Student: The target is dihydrofolate reductase from sulfur-oxidizing symbionts.

Target sequence: MVPHISIIAAMTRNRIIGRNNELPWHLPADLKHFKALTMGKPIIMGRKTWESLPGLLPGRQHIVVTRNPDYVAEDATIALSLDEAIAAAGDVPEVMIIGGANVYQQAIEIADTLYITKIDTEVDGDASFPPLDKTVWKQSQHEPHTADEKNPYDYSFITYRRI

Starting minibinder: RDYDNVELVLRFVKSRSFKEWFEEVNGAKYYSRFIKQFKKNPRFHWDILLIFYEDDEEFLKILKEQ

Predicted structure:
């Protein structure tokens, strides 16, 4: 059985997802959302995203996509392509693609669902999410939130499904 | 634990109790990597700890002791 392929990403109004391999915002509500959606599922990521993590995230299989056949990540699975990474996830209901920009650009061509956090700000950054083609992606859920004491931006959790 | 005092959260993650717990859960090789990443963005990584380990009884115990 082919797993459902989902992308999860947080981005600004101008589609920035990162700056110098870091998130240019503080939004703990998004981290809770990410945890809830990815727990118990394989997470697929590029090398730079893997290297930005503090280590393994609990309860999730880590699969790292890199073109370097000599790359080693002892506790993660190495895949040489996105297709290989999806195959390495095995017979599971869903795989979650968590970034970065290069992996998102490849994955958007094959994903079934996008879980997007839209953060109501604009920042300078060096990593962007691909533009969404609205002839391909239909919004199926929209959950708006206003800023609060811990989350200093308005933000929305938006689900897109491939038409 | 209040993030507004970066020195306090840094002292906590460098404490012997935290280090031993972190190494037990994640492996000894990841502690230095964690500290490196934590120093680059303390607020983000503090949020990661609180959210991703919110159900870890030993982590919560160490947090209370500090």
């Amino acid at each position: 059985m082919v797993p459902h392929i989902s992308i999860i990403a947080a981005m600004t109004r101008n589609r920035i997802i990162g700056r110098n391999n870091e998130l240019p915002w503080h939004l703990p509500a998004d981290l809770k959302h990410f945890k809830a959606l990815t727990m118990g599922k394989p997470i697929i990521m590029g090398r730079k995203t893997w290297e930005s993590l503090p280590g393994l995230l609990p309860g999730r299989q880590h699969i790292v996509v890199t073109r370097n056949p000599d790359y080693v990540a002892e506790d993660a699975t190495i895949a040489l392509s996105l297709d290989e990474a999806i195959a390495a996830a095995g017979d599971v209901p869903e795989v979650m693609i968590i970034g970065g920009a290069n992996v998102y650009q490849q994955a958007i061509e094959i994903a079934d669902t996008l879980y997007i956090t839209k953060i109501d700000t604009e920042v300078d950054g060096d990593a962007s999410f691909p533009p969404l083609d609205k002839t391909v992606w239909k919004q199926s859920q929209h959950e708006p939130h206003t800023a609060d004491e811990k989350n200093p931006y308005d933000y929305s959790f938006i689900t897109y499904r491939r038409i | 634990r209040d993030y507004d005092n970066v020195e306090l959260v840094l002292r906590f993650v460098k404490s012997r109790s935290f280090k031993e717990w972190f190494e037990e859960v994640n492996g000894a090789k990841y502690y230095s990597r964690f500290i490196k990443q934590f120093k680059k963005n303390p607020r983000f990584h503090w949020d990661i700890l609180l959210i991703f380990y919110e159900d870890d009884e030993e982590f919560l115990k160490i947090l209370k002791e500090q």

All structures and binding effects here are computed by a model rather than measured.

What happens with F34L, K40Y, F52V and Y53H in the binder?

Tutor: The predicted effect is strongly negative. Binder F52 lies against target F34, K35, L57 and R60, whereas valine reaches only L57 and P58. The other substitutions keep their contacts, so losing that ring is the likeliest cause, though it isn't isolated.

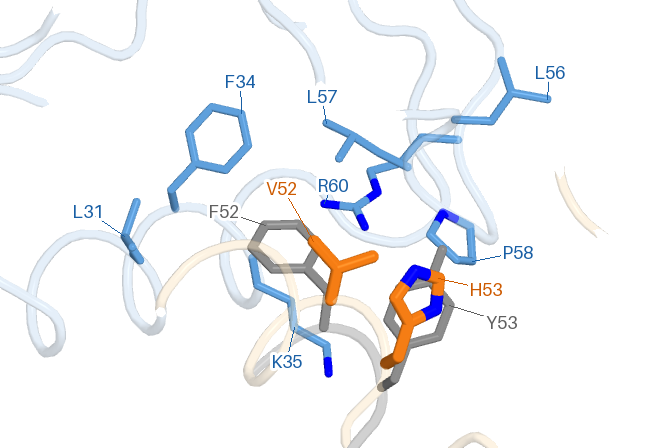
Binder F52V and Y53H near target F34, K35, L57, P58 and R60, with old side chains gray, new ones orange and target residues blue. Each close-up shows one of several predicted models, with close polar atoms joined by dashes; the text goes by what most predictions agree on, which may be fewer bonds.

Student: What about F22L, K29R, Q37N and I48R?

Tutor: This design has a negative predicted effect. Binder R29 loses the lysine's salt bridges to target E74 and D75, and the shorter N37 no longer rests on target S52. I48R also puts a charge against the target's nonpolar L31, which is probably unfavorable.

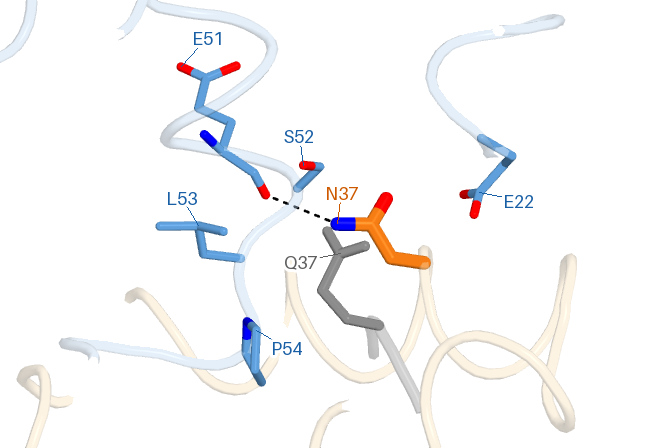
Binder Q37N near target E51 and S52.

Student: And N41D with D47G?

Tutor: Negative, by prediction. Binder D47 hydrogen-bonds to target H26 and touches L31; glycine gives up nearly all of that and may loosen the helix. Binder R43 also loses its bond to H26, while D41 brings a like charge near target E22.

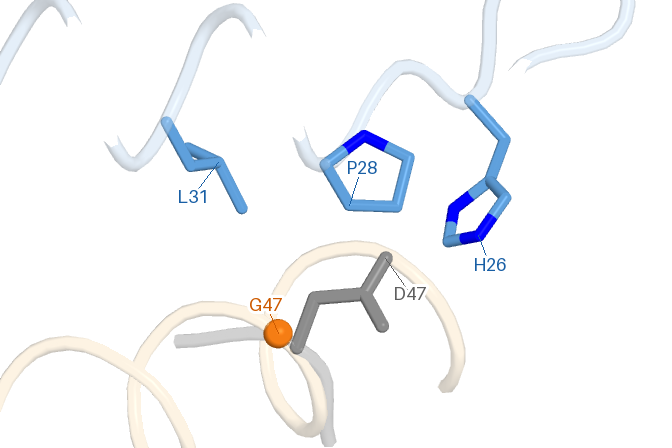
Binder D47G near target H26, P28 and L31.

Student: How do F22L, K29D, R33L and I51E fare?

Tutor: Their predicted effect is strongly negative. The binder can't be placed reliably, so only the old contacts offer clues. K29D reverses a charge facing target E74 and D75, R33L removes a donor to the target backbone, and I51E puts an acid where isoleucine meets target P28 and L31.

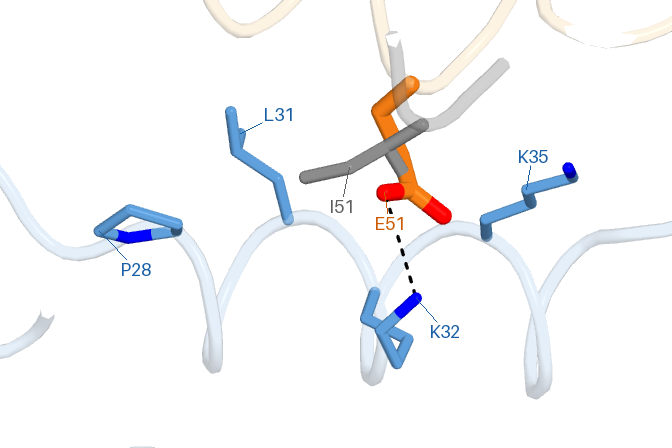
Binder I51E with target P28, L31, K32 and K35.

Student: What do K29R, R33Y, I51L and E54K do?

Tutor: Again the predicted effect is strongly negative, and the binding position is uncertain. Binder E54 normally pairs with target K35, and binder R33 bonds to the backbone of target W50 and L53. Disturbing both could matter, but no single substitution can be blamed.

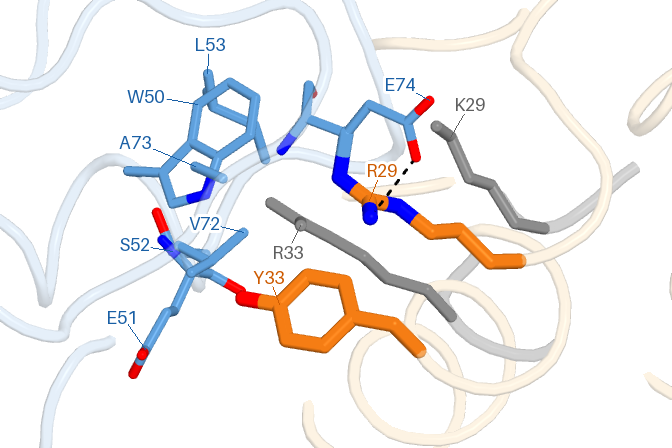
Binder R33Y and K29R with target W50, L53 and E74.

Student: Suppose the substitutions are F44M and E54I.

Tutor: The pair has a large negative predicted effect. Binder F44 spans target L23 and L31, while methionine keeps only L23. Binder I54 cannot form the salt bridge to target K35. The starting design remains the parent sequence.

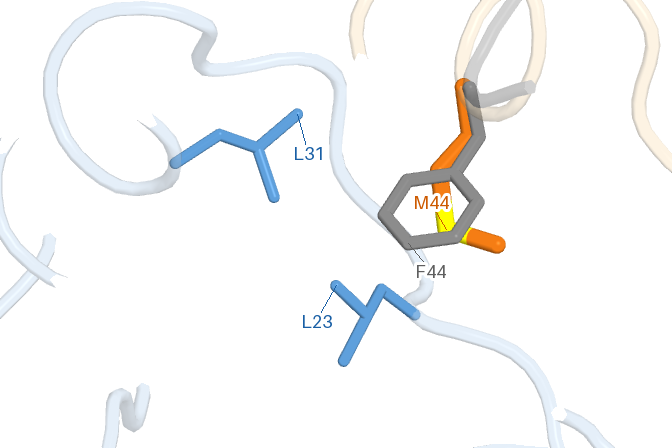
Binder F44M near target L23 and L31.

Student: What about F22Y, E23I, N26Q and F44L?

Tutor: The predicted effect is positive, and this becomes the parent sequence. In the binder's second helix, Y22 adds a hydroxyl and bonds to the backbone of target P54. The longer Q26 reaches target G55 and L56, bonding to the latter's backbone. Binder L44 retains target L23 and L31, and binder I23 makes no lasting contact. The new bonds to this target loop plausibly explain the gain.

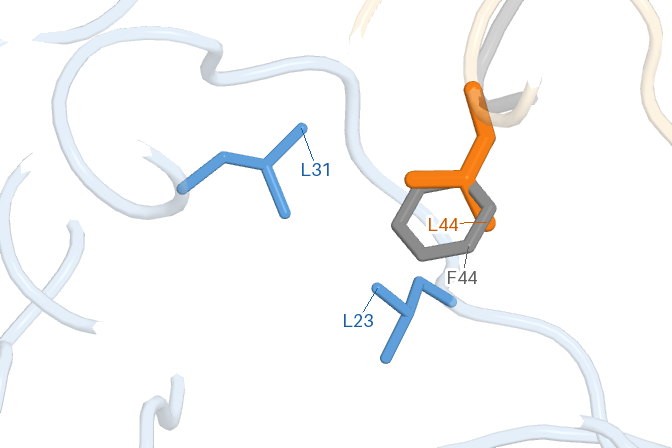
Binder F44L near target L23 and L31.

Student: From there, what do Q37L, K40R and L44N give?

Tutor: A neutral predicted effect, so the parent sequence stays. Binder L37 keeps target S52 and P54 but loses a bond to the E51 backbone, and binder N44 largely leaves target L23 and L31. New hydrogen bonds from binder R40 and N41 to target N20 and E22 may compensate.

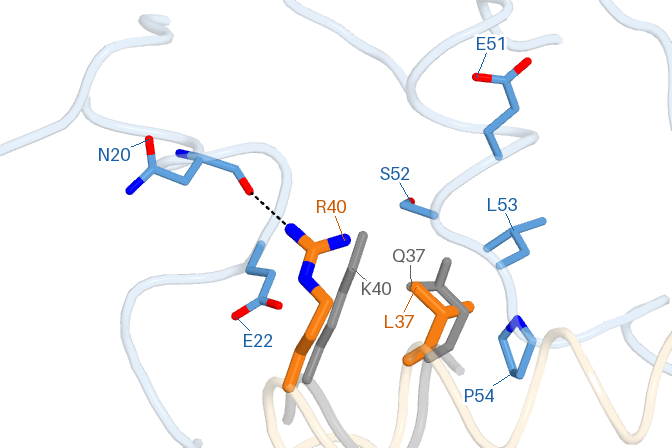
Binder Q37L and K40R near target N20, E22, S52 and P54.

Student: And F34L, F52L and Y53E?

Tutor: The prediction is strongly negative. Binder L52 keeps only target L57 of the ring's former partners, binder E53 leaves target P58, and binder L34 merely grazes target P54. These side chains seem too small or too polar to replace the aromatic rings.

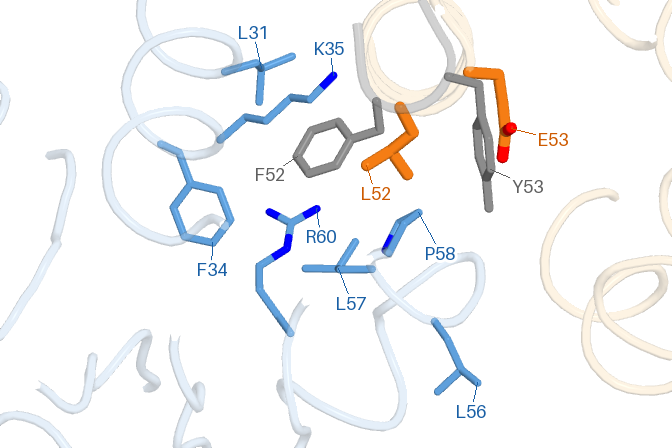
Binder F52L and Y53E near target F34, L57, P58 and R60.

Student: How about V9A, L44N and D47A?

Tutor: The predicted effect is neutral, and none is kept. Binder A47 loses the aspartate's bond to target H26, but binder N44 now bonds to H26 and the backbone of target W25, apparently an even trade. Binder position 9 has no stable target contact either way.

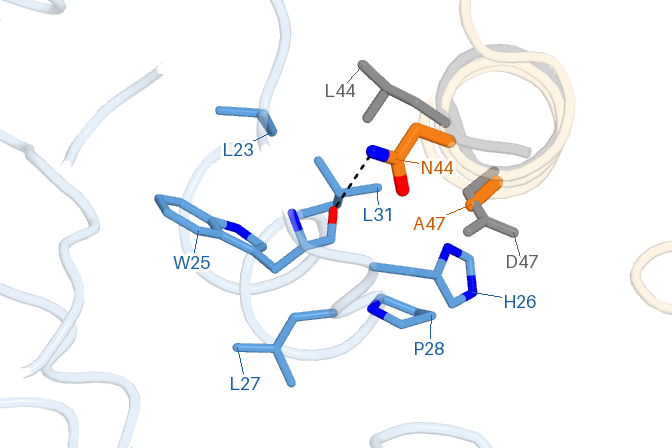
Binder L44N and D47A near target L23, W25, H26 and P28.

Student: What if Q37L accompanies L44N and D47A?

Tutor: Then the predicted effect is positive, and all three enter the parent sequence. Binder N44 bonds to target H26 and the backbone of L23 and W25, which suits an amide able to both donate and accept. Binder L37 rests on target S52 and P54. Each substitution also appears in a neutral design, so the combination seems to matter; perhaps the small A47 makes room for N44.

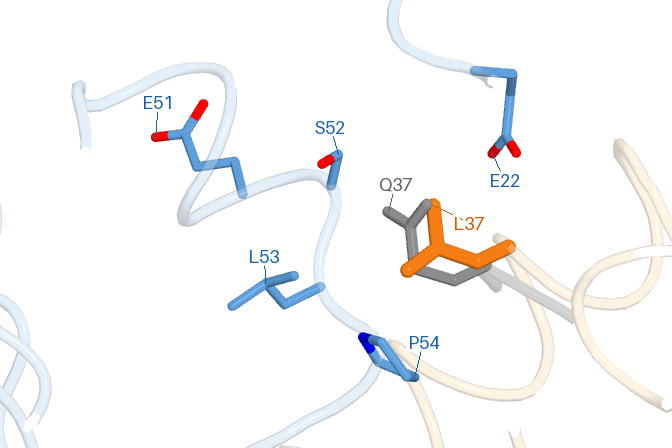
Binder Q37L near target E51, S52 and P54.

Student: What comes of N41R, I51L and Y53Q?

Tutor: A strongly negative predicted effect. Binder L51 loses target P28, and binder Q53 only brushes target P58, where tyrosine sits closely. Binder R41 gains contact with target E22. Poorer cover of the two prolines may contribute, though these modest changes don't fully explain so large a drop.

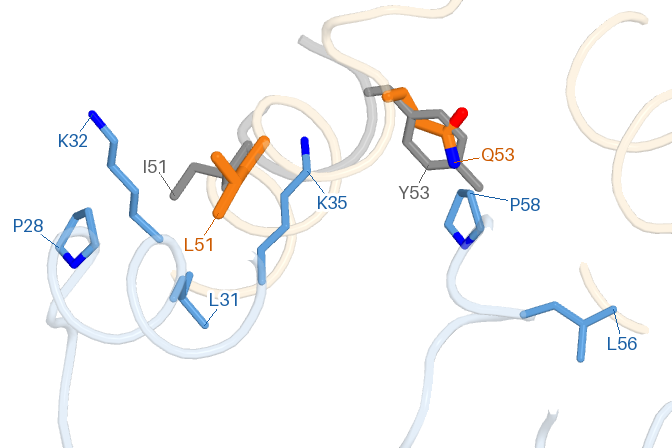
Binder I51L and Y53Q near target P28, L31, K35 and P58.

Student: And Y22F, R33L, L37I and F52D?

Tutor: The predicted effect is strongly negative, and the binder shifts on the target. Binder F22 and L33 cannot make their predecessors' hydrogen bonds to the target backbone. Binder D52 forms a salt bridge with target K35, but gives up the ring's broad packing, probably a poor exchange.

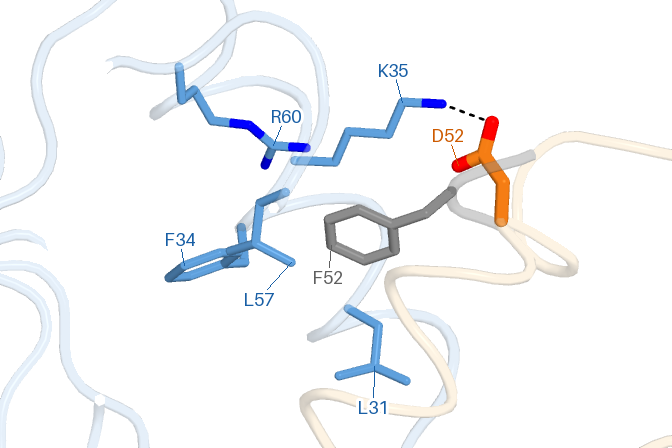
Binder F52D near target F34, K35, L57 and R60.

Student: How does Y30L with H45Y do?

Tutor: It comes out positive in the prediction, and both join the parent sequence. Binder Y45 trades histidine's bond to target E22 for one to the S52 backbone, and lies against target P54; aromatic rings often pack well on proline. Binder K40 now pairs with E22. Binder L30 keeps target G55 but loses W50 and D75, so Y45 looks the likelier contributor, although neither is tested alone.

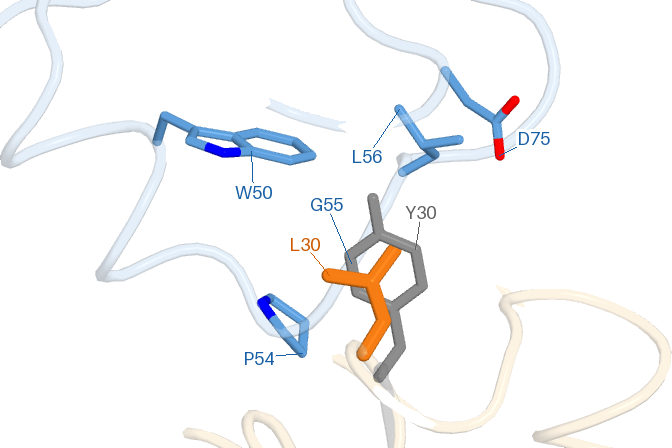
Binder Y30L near target W50, G55 and D75.

Student: What about K40R, R43L and E54K?

Tutor: The predicted effect is about nil, so they aren't kept. Binder R40 still pairs with target E22, and binder L43 still touches target H26. E54K loses the salt bridge to target K35, suggesting that this pairing is dispensable here.

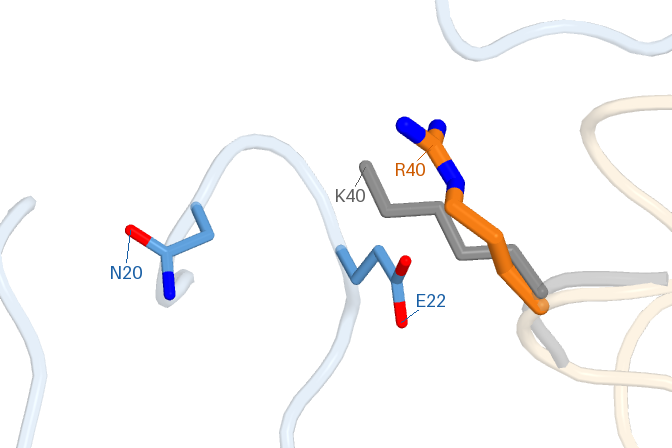
Binder K40R near target N20 and E22.

Student: And R33K, N44L, Y45F and F52W?

Tutor: Together they have a strongly negative predicted effect. Binder K33 preserves the bonds to the target backbone, but L44 and F45 lose theirs to target W25, H26 and S52. The bulkier binder W52 leaves target F34, K35 and R60 to lie along the loop from P54 to P58. Both the lost bonds and the displaced ring could be responsible.

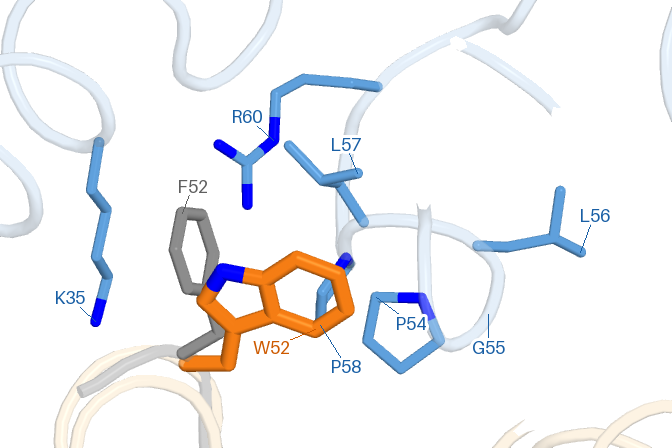
Binder F52W near target K35, P54, L57, P58 and R60.

Student: What happens with R16K, S17A, K40R and E65D?

Tutor: The prediction is neutral, and the parent sequence stands. Binder positions 16, 17 and 65 have no lasting target contact before or after. Binder R40 keeps the salt bridge to target E22 and adds a bond to the N20 backbone, without evident benefit.

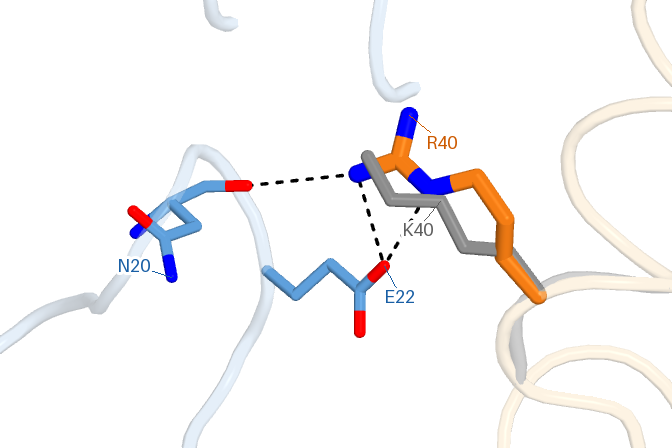
Binder K40R beside target N20 and E22.

Student: How about D4S, K40R and Y53F?

Tutor: Their predicted effect is also neutral, so none carries forward. Binder S4 stays off the interface, and R40 again reaches target N20 and E22. Binder F53 sits on target P58 as tyrosine does, suggesting that the ring matters more than the hydroxyl.

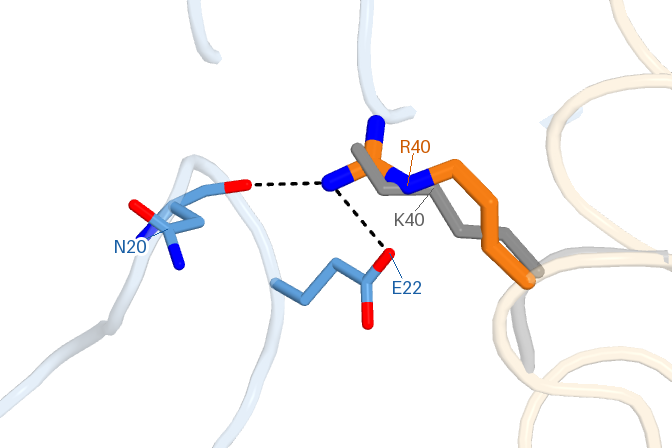
Binder K40R with target N20 and E22.

Student: Which design is best overall?

Tutor: The one carrying F22Y, E23I, N26Q, Y30L, Q37L, F44N, H45Y and D47A. Relative to the start, its predicted effect is strongly positive, and its interface is modelled with confidence.

Its sequence: RDYDNVELVLRFVKSRSFKEWYIEVQGAKLYSRFIKLFKKNPRNYWAILLIFYEDDEEFLKILKEQ

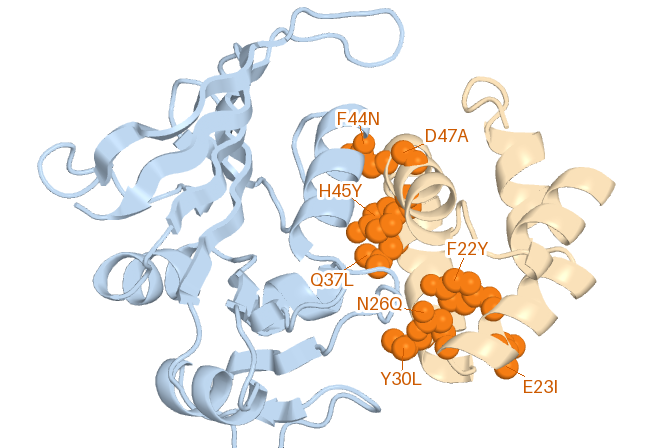
The whole final complex, with the target pale blue, the binder pale orange and side chains that differ from the start as orange spheres.

Student: So what does this target want from a binder?

Tutor: The substitutions come in groups, so individual roles are inferred. The predictions favor a nonpolar face on the binder's fourth helix: I48 and I51 around target L31, phenylalanine at 52 against target F34, K35, L57 and R60, and an aromatic ring at 53 on target P58.

They also favor hydrogen bonds to the target backbone from W50 to L56, supplied by binder Y22, Q26, R33 and Y45, with nonpolar binder L30, F34 and L37 alongside. Near target W25 and H26, they prefer binder N44 with a small A47, when L37 is present too. At binder position 40, either lysine or arginine can pair with target E22.

They argue against replacing binder F52, since every design with a smaller, charged or larger residue there fares far worse, as does every design altering binder R33 or I51. Also avoid nonaromatic residues at binder position 53, new charges at 48 or 51, and glycine at 47 combined with an acid facing target E22.